The target is a cysteine methyltransferase from Rothia.

Target sequence: MDDVRVERVLRAVECIPDGSVATYGDIGNVTGESARVIGRVLALWGSTVPWWRVCNSKGEIPGHSAEALELWLADKLPIKAHGSLKLVECRVNVAALKDQVATVLDALESN

Starting antibody Fv, with VH and VL each numbered sequentially: VH: QVQLQESGPGLVKPSETLSLTCTVSGFSVSPYHWHWVRQAPGKGLEWLGVIKHNGRTYYNTPFTSRLTISVDTSKNQFSLKLSSVTAADTAVYYCARIQIGYLEHWGQGTLVTVSS VL: EIVLTQSPDFQSVTPKEKVTITCRASQSFSLSLHWYQQKPDQSPKLLIKHVSTLASGIPSRFSGSGSGTDFTLTINSLEAEDAATYYCQQSYLSPWTFGQGTKLEIK

Predicted starting complex, target first:
């Protein structure tokens, strides 16, 4: 996967507002990548992006449950009693995110 | 070419705040992520933290209470403040720009000595 | 936190020899490992990104390999200008960390 495609994914995640989350599918919609690719990019290169704001459709991050829970609490994200995210209360507006990401990428390319 | 230049006082007294500025030439600071790395004399490299294009910061664990990284877009600069310094903070401080996990563009470095 | 342990700490080498430097990670990952060269009184310079991709302008005598916990920088046919300290760095987890360095000197 080339650096441009990776950068697009990382920038999309970085644009998720405080207090909001996206599904892997939402980021896929914004970037034109599959949800599986989003998961792989975050696993490999996501160490300095808010990866805990990206979850599956059940509000979970499989394989990272304890670490994610700590970050969700610190980020004051709404959590169900059993420890998953309340997506209905915090899911990002995908169209707005897509517009913001396009603006960020245009600014980057203008240099 | 991208050029990064660190500036600031070379001597800081213990318990005071170390303050450095990195001036960026050839590119705007706004769309990029900016890092600080330091190297104590005769020692290895230590990552301090990053400020992302949207102002969000990630700091190395020992520095979370003392370190502030910020950007001034009007001056095309970013800066580091490290409070409550001791002799252990004596080091060459580097600013750098990131591409996908690696530090491609580095400043020349500036030595800061913490001494009475 | 991921600890990177380099081997050797120091090596005195003859020009034209092959040199191998290792970096061992305390946790497994695949591509998030990078190599830097630092000469005395200079800033670090990126040599290899993402395990095996040469940075722009780096001579082909440098190569990188590895995965999991074991990564290697190779200098094939050492030149005198390669006398420097070499660092590995991981970007898999925050905080980003560097190995302790490997110093190469020319005999």
């Amino acid at each position: 996967m080339d650096d441009v495609r990776v950068e697009r994914v990382l920038r999309a995640v970085e644009c998720i507002p405080d207090g909001s989350v996206a599904t892997y599918g939402d980021i896929g919609n914004v970037t034109g990548e599959s949800a599986r690719v989003i998961g792989r990019v975050l696993a490999l290169w996501g160490s300095t992006v808010p990866w805990w704001r990206v979850c599956n459709s059940k509000g979970e991050i499989p394989g990272h449950s304890a670490e994610a829970l700590e970050l969700w609490l610190a980020d004051k994200l709404p959590i169900k009693a059993h420890g998953s995210l309340k997506l209905v209360e915090c899911r990002v507006n995908v169209a707005a995110l897509k517009d913001q990401v396009a603006t960020v990428l245009d600014a980057l390319e203008s240099n | 070419q991208v050029q990064l230049q660190e500036s600031g006082p070379g001597l800081v007294k213990p318990s005071e705040t170390l303050s450095l500025t990195c001036t960026v030439s050839g590119f705007s600071v706004s769309p990029y992520h900016w890092h600080w790395v330091r190297q104590a004399p005769g020692k290895g490299l230590e990552w301090l933290g990053v400020i992302k294009h949207n102002g969000r910061t990630y700091y190395n664990t020992p520095f979370t209470s003392r370190l502030t990284i910020s950007v001034d877009t009007s001056k095309n600069q970013f800066s580091l403040k490290l409070s409550s310094v001791t002799a252990a903070d004596t080091a060459v401080y580097y600013c750098a720009r990131i591409q996908i996990g690696y530090l491609e563009h580095w400043g020349q470095g500036t030595l800061v000595t913490v001494s009475s | 936190e991921i600890v990177l342990t380099q081997s050797p700490d120091f090596q005195s080498v003859t020009p034209k020899e092959k040199v191998t430097i290792t970096c061992r990670a305390s946790q497994s990952f695949s591509l998030s490992l990078h190599w830097y060269q630092q000469k005395p009184d200079q800033s670090p310079k990126l040599l290899i990104k993402h395990v095996s991709t040469l940075a722009s302008g780096i001579p082909s005598r440098f190569s990188g390999s590895g995965s999991g916990t074991d990564f290697t920088l190779t200098i094939n046919s050492l030149e005198a200008e390669d006398a420097a300290t070499y660092y590995c760095q991981q970007s898999y987890l925050s905080p980003w960390t560097f190995g302790q360095g490997t110093k190469l000197e020319i005999k």

All structures here, and the effect of every sequence change, come from computational prediction rather than measurement.

Trial 1 assesses VH tyrosine 32 to lysine, and predicted binding is weaker than that of the starting design. In CDR-H1, Tyr32 rests against target Leu108 and Asn111. The lysine variant cannot be placed reliably, so lost aromatic packing is only a possible cause. The starting sequence remains the working design.

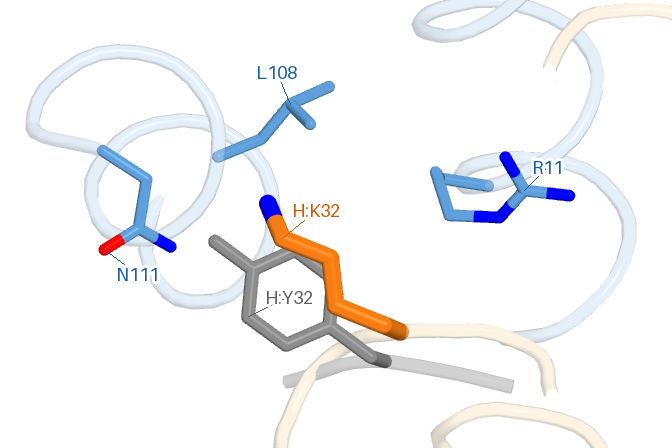
VH tyrosine 32 to lysine, with the old side chain gray, the new one orange, and target Arg11, Leu108 and Asn111 blue. Each close-up shows one of several predicted models, with close polar atoms joined by dashes; some don't hold up in repeat predictions, and the text doesn't count them.

Trial 2 compares VH phenylalanine 27 to leucine plus VH histidine 53 to arginine with the working design. Binding is predicted to be worse. Phe27 lies against target Asn111, and His53 in CDR-H2 against target Arg11 and Glu14. The variant has no dependable placement. An arginine might repel target Arg11, but the two effects cannot be separated, and both replacements are dropped.

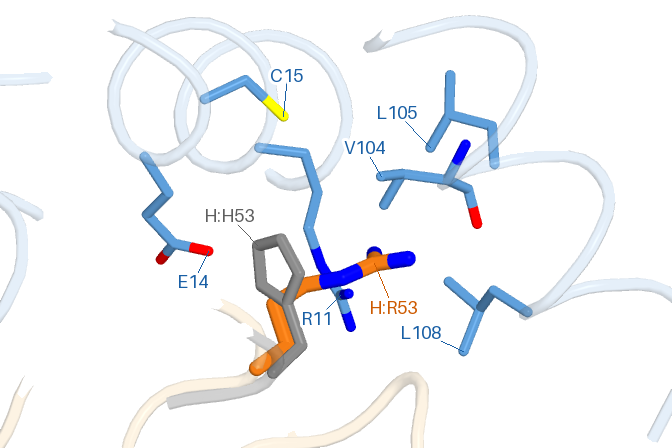
VH histidine 53 to arginine, laid onto the earlier design's pose near target Arg11, Glu14, Val104 and Leu108.

Trial 3 alters the binder by VH glutamine 99 to methionine and VL tyrosine 92 to leucine. Its modelled grip tightens. In CDR-H3, Met99 packs against target Glu7, which glutamine only grazed. In CDR-L3, Leu92 turns a marginal contact with target Ser47 into a backbone hydrogen bond. The VH Ile100 backbone also gains a hydrogen bond to target Glu7, while VH Lys52 loses its packing with target Glu14. Both replacements are carried forward.

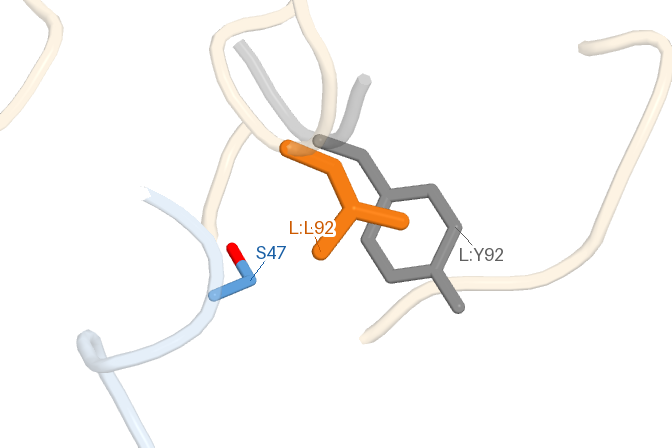
VL tyrosine 92 to leucine beside target Ser47, with the old binder laid onto the new pose.

Trial 4, VL serine 91 to glycine: predicted binding holds steady. In the working design Ser91 only brushes target Thr48, and glycine makes no lasting contact, so this side chain appears to contribute little. Serine stays.

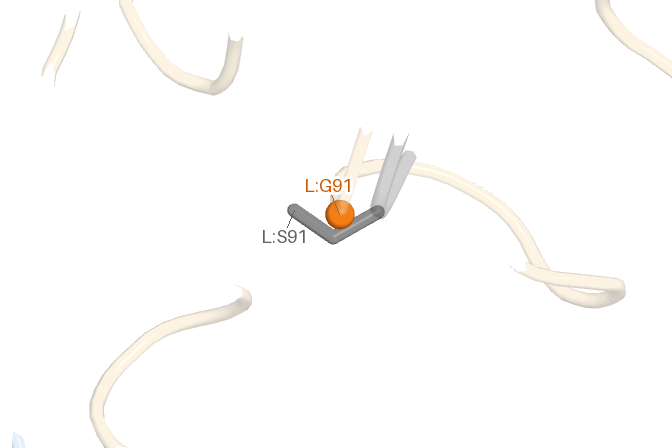
VL serine 91 to glycine, with no target residue close enough to be drawn.

Trial 5 examines VL leucine 92 back to tyrosine, and computed binding is on par with the working design. Both residues bond to target Ser47 through the backbone, which may explain the tolerance. Tyrosine adds packing on that serine, and VH Lys52 again lies against target Glu14. Leu92 stays, and the comparison points to VH Met99 as the source of the gain in trial 3.

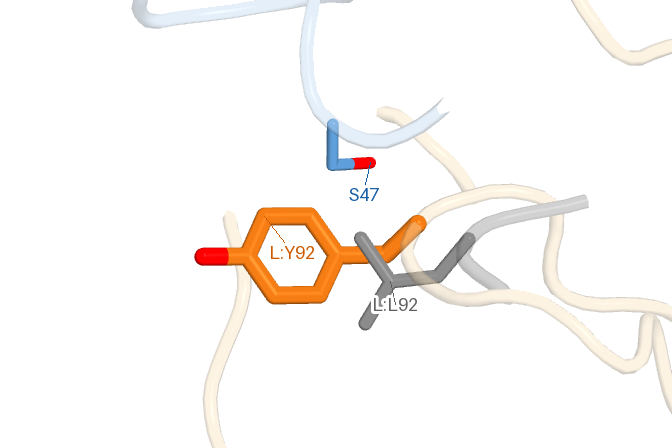
VL leucine 92 to tyrosine beside target Ser47.

Trial 6 sets VH arginine 97 to serine against the working design. Binding is predicted to be far worse. Arg97, at the base of CDR-H3, scarcely reaches target Asn111, and the serine variant yields no trustworthy complex. So faint a contact does not explain the loss; the arginine may instead support the loop's shape. It is retained.

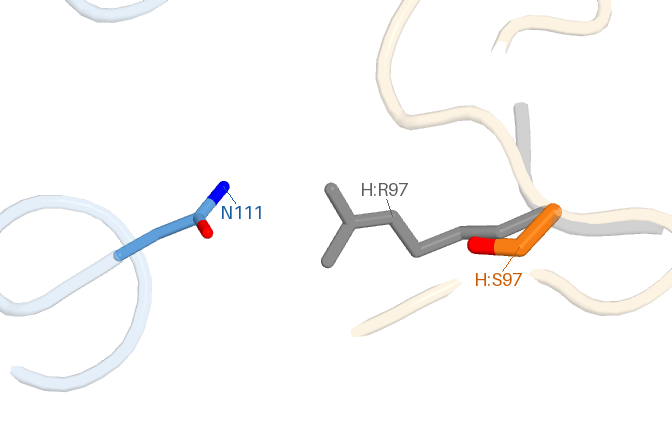
VH arginine 97 to serine, laid onto the earlier design's pose near target Asn111.

Trial 7 changes VH isoleucine 98 to glutamate. The predicted grip on the target becomes much tighter. Ile98 in CDR-H3 has no stable target contact, while Glu98 sits near target Glu7, a pairing of like charges that would normally be unfavorable. Elsewhere, VH Pro31 gains packing with target Leu108 and VH His53 loses packing with target Glu14. These contacts do not account for so large a gain, and an indirect effect on the loop is possible. Glu98 joins the working design.

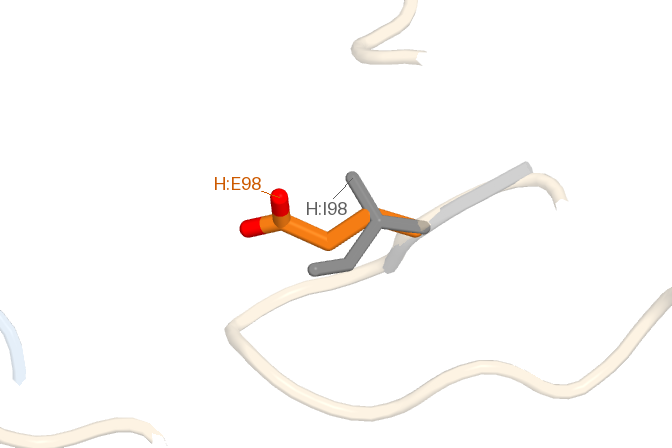
VH isoleucine 98 to glutamate, with no target residue near enough to be drawn.

Trial 8, VH methionine 99 to tyrosine: modelled binding deteriorates sharply. Both side chains pack against target Asp3 and Glu7. However, hydrogen bonds from the VH Ile100 backbone to target Glu7 and from VH Tyr102 to target Asp3 disappear, while CDR-H2 gains contacts with target Thr48 and Glu14. The rigid ring may shift CDR-H3 where flexible methionine fits. Met99 stays.

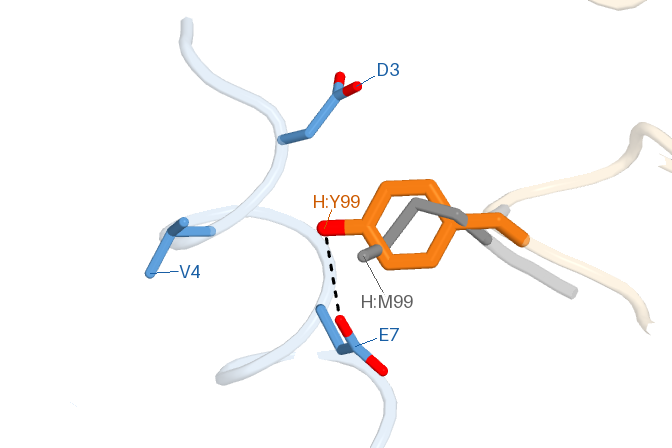
VH methionine 99 to tyrosine beside target Asp3, Val4 and Glu7.

Trial 9 assesses VH tyrosine 32 to lysine in the current background, and predicted binding is stronger than that of the working design. Lysine keeps the contact with target Leu108, gives up target Asn111, and reaches target Glu7 with both packing and a salt bridge. The close approach of VH Glu98 to that glutamate disappears. VH His53 and Met99 gain packing with target Val104 and Val4 respectively, although VH His33 and His53 lose hydrogen bonds to target Glu14. Lys32 is kept. Since the same replacement fares worse in trial 1, its value appears to depend on the intervening changes, perhaps the added negative charge of VH Glu98.

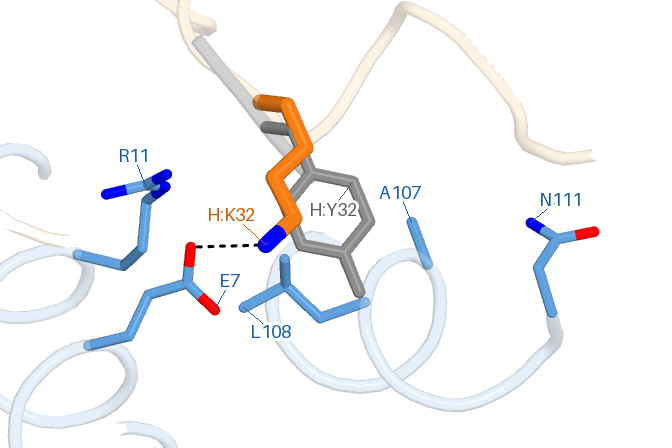
VH tyrosine 32 to lysine among target Glu7, Arg11, Ala107, Leu108 and Asn111.

Trial 10 weighs VH isoleucine 100 to lysine against the working design. Computed binding is far worse. Ile100 nestles against Asp3, Val6, Glu7 and Leu10 along a target helix, whereas the lysine variant has no reliable bound arrangement. Despite the acids nearby, the valine and leucine probably call for a nonpolar partner and make burying a charge costly. Ile100 stays.

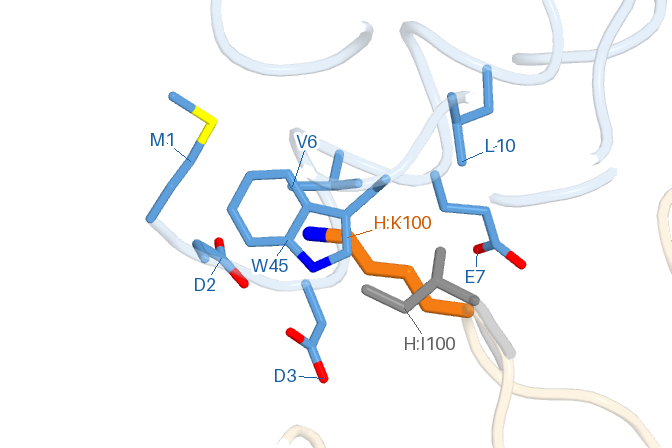
VH isoleucine 100 to lysine, laid onto the earlier design's pose near target Asp3, Val6, Glu7, Leu10 and Trp45.

Trial 11 alters the binder by VH lysine 32 to glutamine and VH tyrosine 102 to arginine. Its expected grip loosens greatly. Gln32 forms a hydrogen bond with target Arg11 in place of the salt bridge to target Glu7 and the packing there and on target Leu108. Arg102 exchanges a hydrogen bond to target Asp3 for a salt bridge. The new ion pair does not seem to offset the losses, though neither replacement can be blamed alone. Both are dropped.

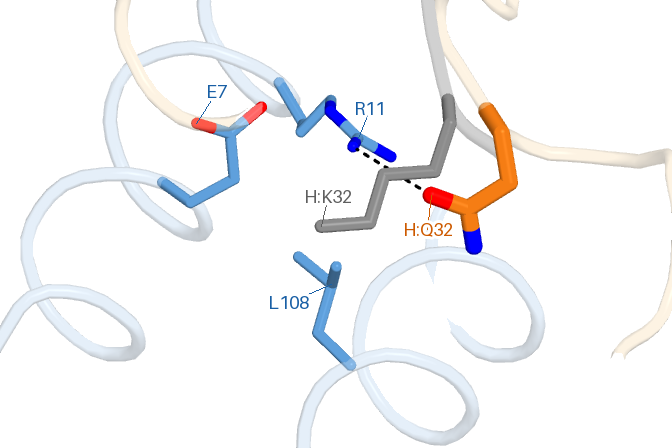
VH lysine 32 to glutamine beside target Glu7, Arg11 and Leu108.

Trial 12, VH proline 31 to glycine with VL serine 32 to phenylalanine: predicted binding falls steeply. Pro31 packs against target Ala107 and Leu108 and makes a backbone hydrogen bond to target Arg11, but glycine only skims this surface. VH Lys32 also loses its salt bridge to target Glu7. In CDR-L1, Phe32 meets target Trp45, where serine had no steady partner. A more flexible CDR-H1 may outweigh that packing, or the ring may itself fit poorly. Neither replacement is kept.

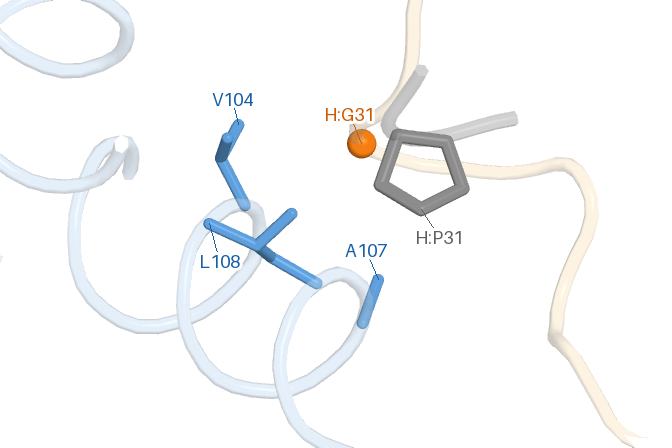
VH proline 31 to glycine beside target Val104, Ala107 and Leu108.

Trial 13 examines VL serine 30 to isoleucine, and modelled binding is far weaker than that of the working design. Ser30 in CDR-L1 has no consistent target contact, and isoleucine just grazes target Ala43 and Leu44. Farther away, VH Met99 loses packing with target Asp3 and Val4, while VH Ile100 picks up target Trp45. The binder may have shifted, but the local contacts do not explain the size of the loss. Ser30 stays.

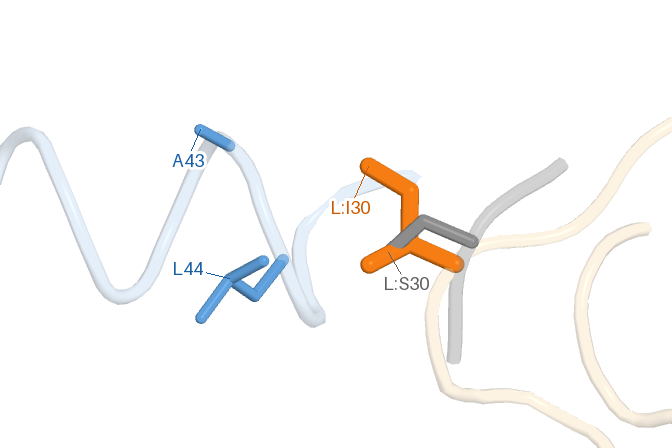
VL serine 30 to isoleucine beside target Ala43 and Leu44.

Trial 14 compares VH histidine 33 to glutamine plus VL leucine 92 to tyrosine with the working design. Binding is predicted to be better. Both positions keep their contacts, Gln33 with target Arg11 and Tyr92 with target Ser47. Hydrogen bonds appear from the VH Ser28 backbone to target Asn111 and from VH His53 to target Glu14, while target Arg11 loses its bond to VH Pro31 and lies near the like charge of VH Lys52. The neutral result in trial 5 hints that Gln33 matters more, but it is not isolated in this background. Both replacements are carried forward.

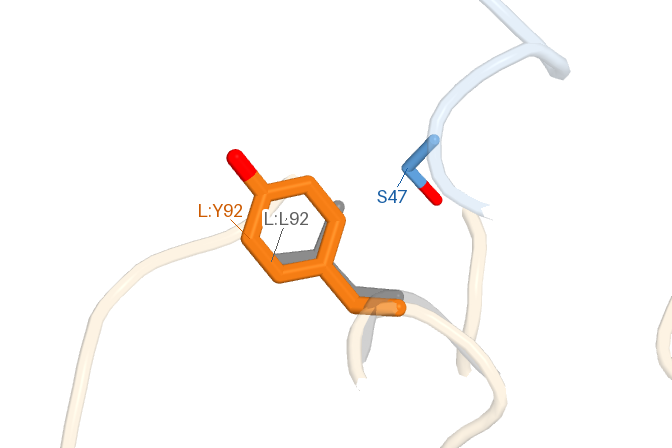
VL leucine 92 to tyrosine next to target Ser47.

Trial 15 changes VH proline 31 to glycine alone. The predicted grip loosens. Packing against target Ala107 and Leu108 fades to glancing contact, and neighbors lose contacts too: VH Phe27 its packing with target Leu108, VH Ser28 its bond to target Asn111, and VH Lys32 its salt bridge to target Glu7. Proline's rigid ring probably both fills this surface and positions CDR-H1. Pro31 stays.

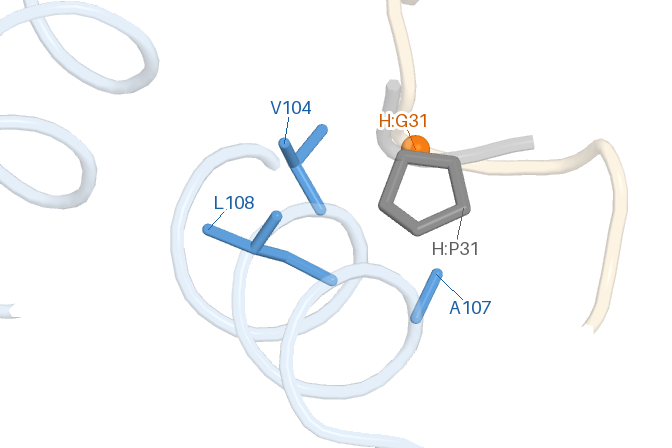
VH proline 31 to glycine near target Val104, Ala107 and Leu108.

The best design of the series is that of trial 14, predicted to bind far better than the start. It carries VH Lys32, Gln33, Glu98 and Met99, with VL back at its starting sequence.

Final sequence: VH: QVQLQESGPGLVKPSETLSLTCTVSGFSVSPKQWHWVRQAPGKGLEWLGVIKHNGRTYYNTPFTSRLTISVDTSKNQFSLKLSSVTAADTAVYYCAREMIGYLEHWGQGTLVTVSS VL: EIVLTQSPDFQSVTPKEKVTITCRASQSFSLSLHWYQQKPDQSPKLLIKHVSTLASGIPSRFSGSGSGTDFTLTINSLEAEDAATYYCQQSYLSPWTFGQGTKLEIK

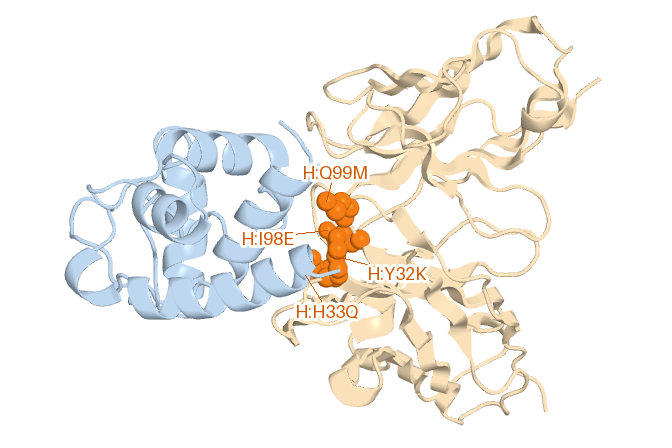
The whole final complex, with the target pale blue, the binder pale orange and the side chains that differ from the start as orange spheres.

The predictions favor a binder that covers the target helix from Asp3 to Glu14, mainly through VH. They prefer flexible methionine at VH 99, nonpolar isoleucine at VH 100 against target Val6 and Leu10, and proline at VH 31 against target Ala107 and Leu108. Lysine at VH 32 pairs with target Glu7, but is favored only in the background containing VH Glu98 and Met99. VH Arg97 and Glu98 matter greatly despite little direct contact.

Around this core, the modelled interface pairs VH Lys52 with target Glu14, VH Arg56 with target Asp18, and VL Lys49 with target Asp3, while VH Gln33 rests on target Arg11. VL 92 holds target Ser47 through its backbone and accepts leucine or tyrosine. The predictions disfavor glycine at VH 31, serine at VH 97, tyrosine at VH 99, lysine at VH 100 and isoleucine at VL 30, and they argue against adding contacts at the expense of those around target Asp3 and Glu7.